Engineer: The target is a type-4 uracil-DNA glycosylase from the FCB group: MRCELGATRNKFVFGTGDPNADLLIIGEAPGRDEDAQGEPFVGRSGKLLTTILESIQLSRDDVFIANILKCRPPNNRRPSTSEVDTCEVYLHKQIELINPKYILALGLTAADTLLKEKCVMKDIRGEILDYRGKKLMITYHPSALLRNPNLKRPVWEDMKKLKELLVN

The starting binder is a nanobody: EVQLVESGGGLVQPGGSLRLSCTTSTSLSSIKYMGWYRQAPGKQRELVASIFSSGSIFYADSMKGRFTISRDNARNTVFLEMNNLTTEDTAVYYCNAEIRARRYVLLSYWGQGTQVTVSS

The two are predicted to dock like this:
């Protein structure tokens, strides 16, 4: 059962890439284009993500890219505990299915969901955390970079650190 | 450090039943998530059932109606009751727990697993 309360979406967006990838990239559900195409990160922020990956010699085919399912009940109400738990079960299933060694979470929505608390980006960005037996890194969502180019340098530093982990 | 110990596995005939137990070294009230997973030979580990500290319970679609997860807080034990077993249920069954150790640190603990074999 999805945290987005069943059939409120036009098309389920699970993920794309190498289903056996060592790196799983997770971010908040993409915009309208991704809903229509049924693939994560195919719009403008997705193109930026592709460029960022290429800057460290990775392609979208080298990784697995998925949406973090955010619990968004109708009418912007706060989700119930049961709805949050349902979304977490799905997240656990995604991680078990891909079985990556590393997880990159893009943006605070993904970070808050994975760590089950309100995160502060300045405190956790670029840190290597333990999450369900995987190594977790958190950085800014590409949509934030589109709004604020000053975030490009921190993201690039995070991605270089991630590349070093992936090759070692 | 939290230890998880599974028990209750074994050999059973098709159509039979087993009850698995997972005993924790810490209070269940301090554990936010408990899950049963299984891994058959040559296959990926898959979620079987989950129970949250909230009381929310979830089952994988193929186990719904046949398996029941429950907990006994006084004994620090989570159970998986498995009914109408088939050979496809043969696997090592693992208990998993998720605990917040501190801010920004969520630790996951796994038991050693218990073998379930369904064979005529």
């Amino acid at each position: 059962m999805r945290c987005e309360l069943g059939a409120t979406r036009n098309k389920f967006v699970f993920g794309t890439g190498d289903p056996n990838a060592d790196l799983l990239i997770i971010g908040e559900a993409p915009g309208r284009d991704e809903d229509a195409q049924g693939e994560p990160f195919v719009g403008r922020s997705g193109k930026l993500l592709t460029t960022i990956l290429e800057s460290i010699q990775l392609s979208r085919d080298d990784v697995f890219i998925a949406n973090i399912l955010k619990c968004r009940p109708p009418n912007n109400r706060r989700p119930s505990t049961s709805e949050v738990d349902t979304c977490e079960v799905y997240l656990h299933k995604q991680i078990e299915l891909i079985n990556p060694k590393y997880i990159l979470a893009l943006g605070l929505t993904a970070a808050d969901t994975l760590l089950k608390e309100k995160c502060v980006m300045k405190d956790i960005r670029g840190e290597i955390l333990d999450y369900r037996g995987k190594k977790l890194m958190i950085t800014y969502h590409p949509s934030a970079l589109l709004r604020n180019p000053n975030l490009k340098r921190p993201v690039w530093e995070d991605m270089k650190k991630l590349k070093e982990l992936l090759v070692n | 450090e939290v230890q998880l110990v599974e028990s209750g596995g074994g050999l059973v005939q098709p159509g039979g039943s087993l009850r698995l137990s997972c005993t924790t070294s810490t209070s269940l009230s301090s554990i936010k998530y408990m899950g049963w997973y299984r891994q058959a030979p040559g296959k990926q580990r898959e979620l079987v059932a989950s129970i949250f500290s909230s009381g929310s319970i979830f089952y994988a679609d193929s186990m719904k109606g046949r398996f029941t997860i429950s907990r006994d807080n006084a004994r620090n034990t989570v159970f998986l009751e498995m009914n109408n077993l088939t050979t496809e249920d043969t696997a090592v069954y693992y208990c998993n727990a998720e605990i917040r150790a501190r801010r920004y640190v969520l630790l996951s603990y796994w038991g050693q697993g218990t073998q379930v074999t369904v064979s005529s």

How does it sit?

Analyst: Structures and outcomes here are all computed, not measured, and numbering runs sequentially along each chain. The binder's CDR2 lies against the target helix carrying D85, E88 and V89, with CDR1 at nearby H92. CDR3 follows the target's L115 to I124 stretch and also meets R132, while the framework reaches the target's E96 and R132.

Engineer: What about Y to S at position 33, E to R at position 98 and L to S at position 106 together?

Analyst: That is computed to be strongly unfavorable, with no reliable pose. The binder's Y33 packs on the target's H92, E98 pairs with its K116 and R132, and L106 rests on its L115 and K116. The serines probably give up packing while arginine faces like charges, but their shares cannot be separated.

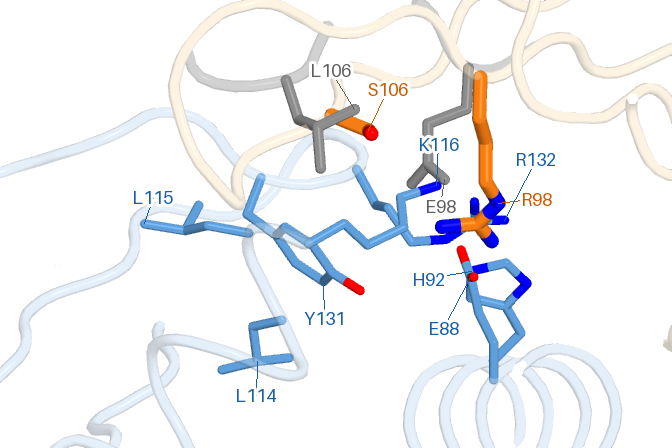
Replacements E to R at 98 and L to S at 106 are overlaid on the earlier pose near the target's L115, K116 and R132, with old side chains gray, new ones orange and target residues blue. Dashes in these pictures mark polar contacts in a single prediction; the text counts only contacts that most of the models share.

Engineer: And Y to I at position 104?

Analyst: This too is computed to be very unfavorable. The CDR3 tyrosine packs on the target's E117, C119, D123 and I124 and hydrogen-bonds to its V120 backbone. Isoleucine has neither the ring nor the hydroxyl, which may explain why no dependable pose emerges.

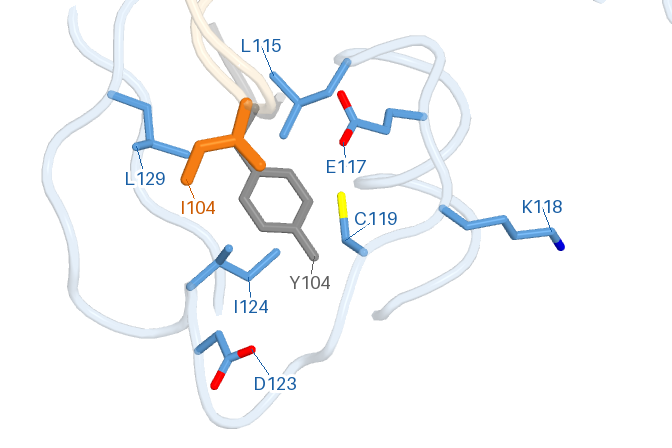
Y to I at 104 is shown with the target's E117, C119, D123 and I124.

Engineer: How does L to I at position 106 fare?

Analyst: It is computed to be favorable and becomes the best design so far. Isoleucine keeps the target's L115, trades K116 for Y131, and makes backbone hydrogen bonds with D130 and R132. Its branched shape suits an extended backbone, which plausibly helps it pair with the target's strand. The binder's Y104 also gains the target's L129, though it loses D123, and Y37 no longer bonds to R132.

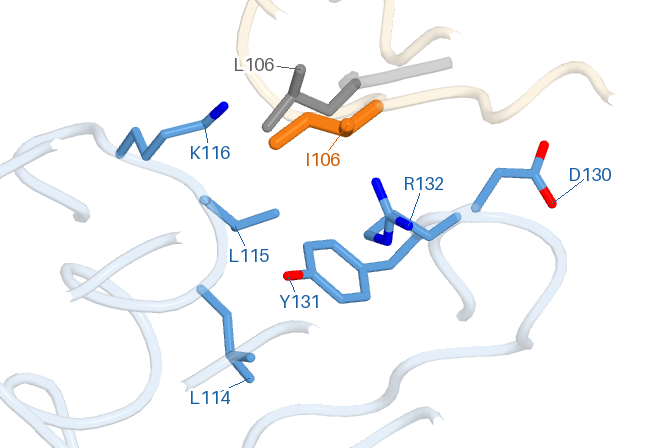
L to I at 106 appears beside the target's L115, D130, Y131 and R132.

Engineer: Keeping I106, what about F to K at position 52, R to I at position 100 and S to W at position 108?

Analyst: The set is computed to be highly unfavorable, and its placement is uncertain. The binder's F52 covers the target's D85, E88 and V89, R100 bonds to the backbone of L115 and K116, and S108 sits against R132. Losing the ring, losing those bonds or crowding R132 could each contribute.

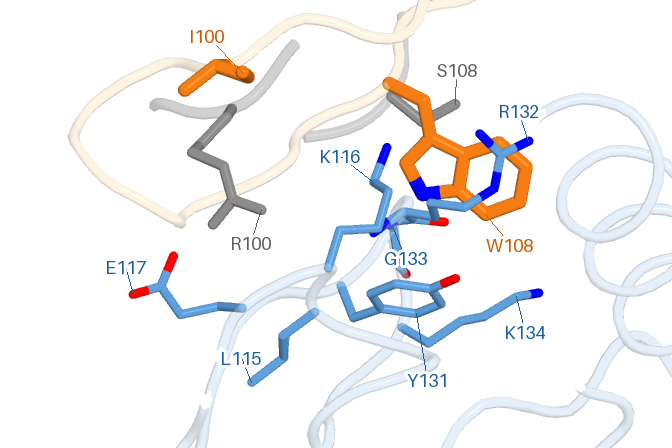
R to I at 100 and S to W at 108 are overlaid on the earlier pose near the target's L115, K116 and R132.

Engineer: What does S to D at position 56 do?

Analyst: It is computed to be sharply unfavorable, leaving no trustworthy pose. This CDR2 serine hydrogen-bonds to the target's D85. Aspartate would replace a hydrogen-bond donor with a negative charge beside another, so repulsion is a likely cause.

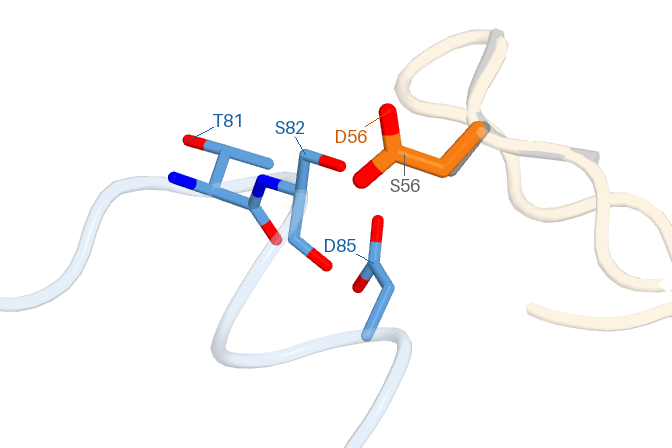
S to D at 56 is overlaid on the earlier pose by the target's S82 and D85.

Engineer: Take S to T at position 54, Y to V at position 104 and I to L at position 106.

Analyst: Together they are computed to be strongly unfavorable, without a settled pose. The binder's S54 bonds to the target's D85, and returning to L106 undoes an earlier gain. Valine is suspect because isoleucine at 104 already fares badly, but this step does not isolate it.

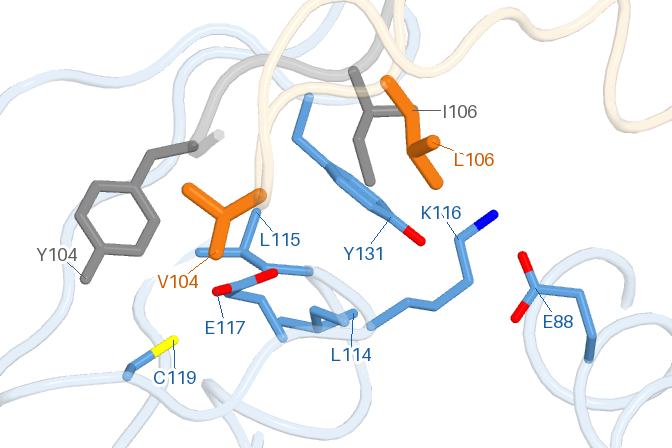
Y to V at 104 and I to L at 106 are overlaid on the earlier pose near the target's L115, E117 and Y131.

Engineer: And S to L at position 56, E to P at position 98 and R to N at position 100?

Analyst: The combination is computed to be very unfavorable, with no convincing placement. Leucine cannot offer the serine's bond to the target's D85, proline cannot form salt bridges with K116 and R132, and asparagine may be too short to reach the L115 and K116 backbone. Any could matter.

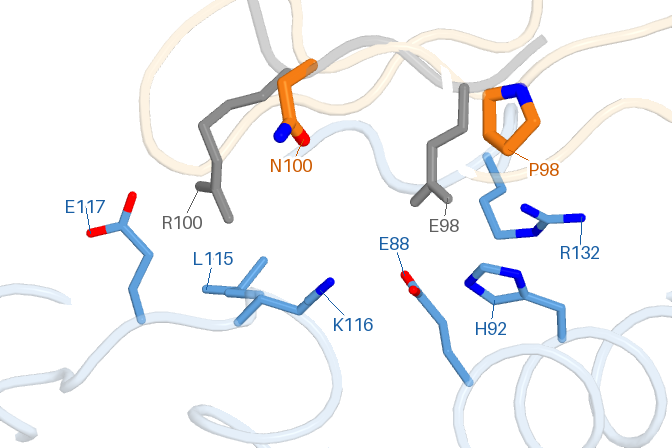
E to P at 98 and R to N at 100 are shown with the target's L115, K116 and R132.

Engineer: What about E to K at position 98 alone?

Analyst: Reversing that charge is computed to be heavily unfavorable, and the pose becomes unreliable. The glutamate lies near the target's acidic E88, but it bonds to H92 and pairs with K116 and R132. Those positive neighbors apparently matter more and would repel lysine.

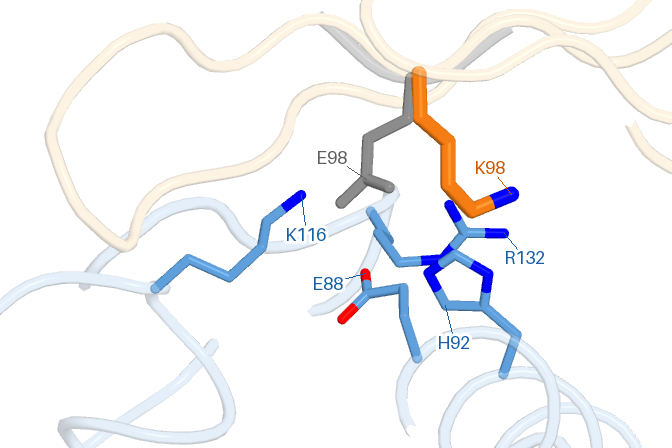
E to K at 98 is overlaid on the earlier pose among the target's E88, H92, K116 and R132.

Engineer: How about Y to P at position 104?

Analyst: Proline is computed to be strongly unfavorable, giving no credible pose. It cannot span the tyrosine's patch of target residues L115, E117, C119, I124 and L129, and it may also distort CDR3.

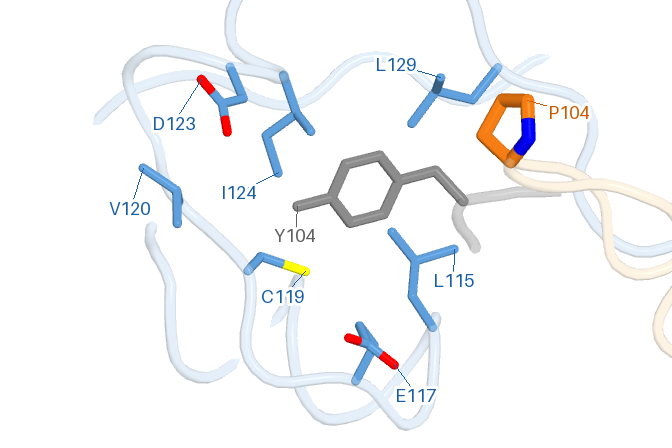
Y to P at 104 is overlaid on the earlier pose by the target's L115, C119, I124 and L129.

Engineer: And E to R at position 98 by itself?

Analyst: Even alone it is computed to be very unfavorable, again without a dependable pose. Like lysine, it presumably turns attraction to the target's K116 and R132 into repulsion.

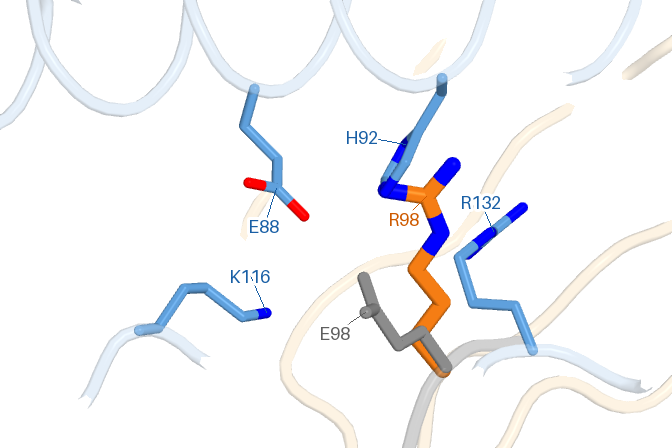
E to R at 98 is overlaid on the earlier pose near the target's K116 and R132.

Engineer: What happens with E to D at position 98?

Analyst: This replacement is computed to be favorable, giving a new best design so far. Aspartate keeps the salt bridge and packing with the target's R132 and stays near E88, but lets go of K116 and H92. Elsewhere, the binder's F58 gains the target's Y90 and L107 gains D130, while N96 loses its bond to R132. A shorter acid may let the surfaces settle better, though the contacts do not clearly explain the gain.

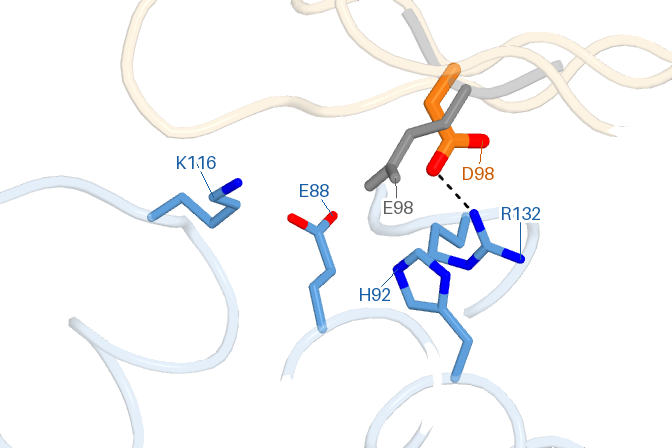
E to D at 98 is shown among the target's E88, H92, K116 and R132.

Engineer: With I106 and D98 in place, what about S to L at position 50?

Analyst: It is computed to be unfavorable. Serine and leucine both only graze the target's V89, so the added bulk buys little. The binder's F58 shifts from the target's Y90 to T86, and R103 loses a bond to the K118 backbone, suggesting a subtly disturbed fit.

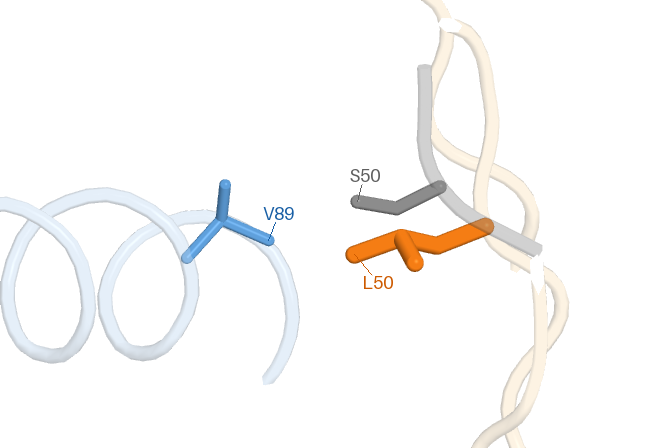
S to L at 50 appears next to the target's V89.

Engineer: And R to Q at position 103?

Analyst: That is computed to be strongly unfavorable, and the nanobody adopts a different pose. Arginine pairs with the target's E117 and bonds to its K118 backbone, whereas glutamine ends up at G17 and P19. The positive charge seems to help hold CDR3 at its original site.

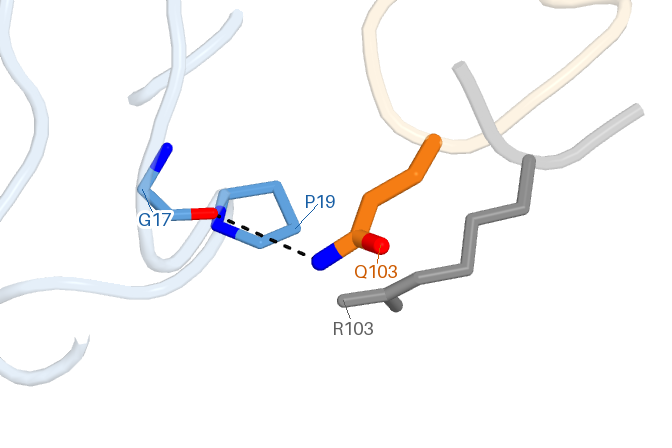
R to Q at 103 is shown by the target's G17 and P19, with the old binder laid onto the new pose.

Engineer: What about F to K at position 52, Y to I at position 104 and S to Q at position 108?

Analyst: These are computed to be highly unfavorable, with the placement unresolved. The binder gives up aromatic rings at both the target's D85 helix and its C119 loop, and changes its contact with R132. Isoleucine at 104 could suffice, given its earlier result, so little follows about the others.

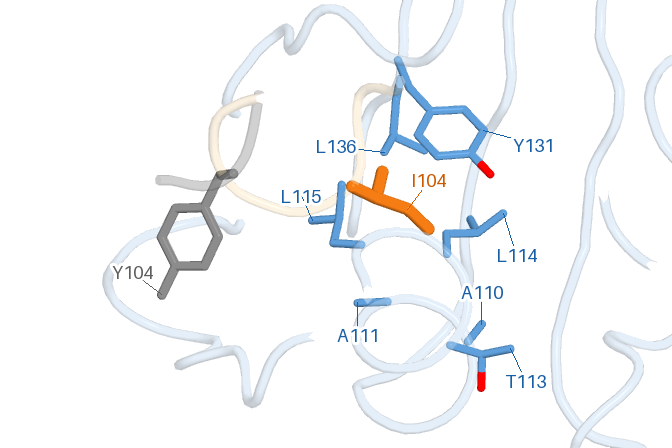
Y to I at 104 is overlaid on the earlier pose near the target's L114, L115 and Y131.

Engineer: How about Y to F at position 33, S to G at position 53 and R to E at position 102?

Analyst: This step is computed to be favorable and becomes the best design so far. Phenylalanine packs on the target's H92, which tyrosine only brushes in the preceding design. Position 53 has no lasting contact either way, and E102 just skims the target's E117. The binder's K32 gains the target's K116 and Y104 regains D123, although the contacts with Y90 and K118, and that of L107 with D130, go. No single replacement can be credited.

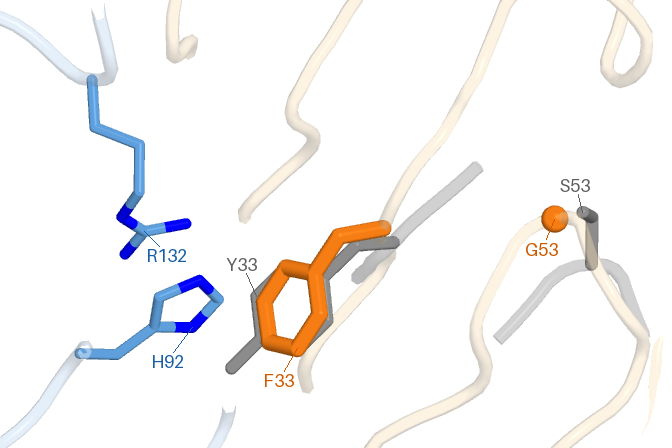
Y to F at 33 and S to G at 53 are shown with the target's H92 and R132.

Engineer: Which design is best overall?

Analyst: The one carrying F33, G53, D98, E102 and I106, whose modelled interface is confident and computed to be far more favorable than the start: EVQLVESGGGLVQPGGSLRLSCTTSTSLSSIKFMGWYRQAPGKQRELVASIFGSGSIFYADSMKGRFTISRDNARNTVFLEMNNLTTEDTAVYYCNADIRAERYVILSYWGQGTQVTVSS

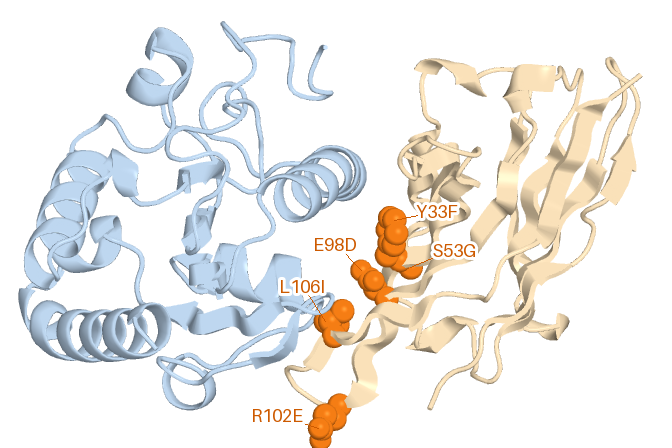
The final complex shows the target in pale blue, the binder in pale orange and the side chains that differ from the start as orange spheres.

Engineer: So what does this target want from a binder?

Analyst: The predictions favor a CDR3 with a short acid at 98 facing the target's R132, arginine at 103 for E117, tyrosine at 104 across the L115 to L129 patch, and isoleucine at 106 against Y131 and the neighboring backbone. They also favor a small hydrogen-bond donor at 56 for the target's D85.

The best design also uses phenylalanines at 33 and 52 against the target's helix, serines at 54 and 108, and arginine at 100, though no step tests these singly. The predictions argue against positive charge at 98, negative charge at 56, leucine at 50, and giving up either the charge at 103 or the tyrosine at 104.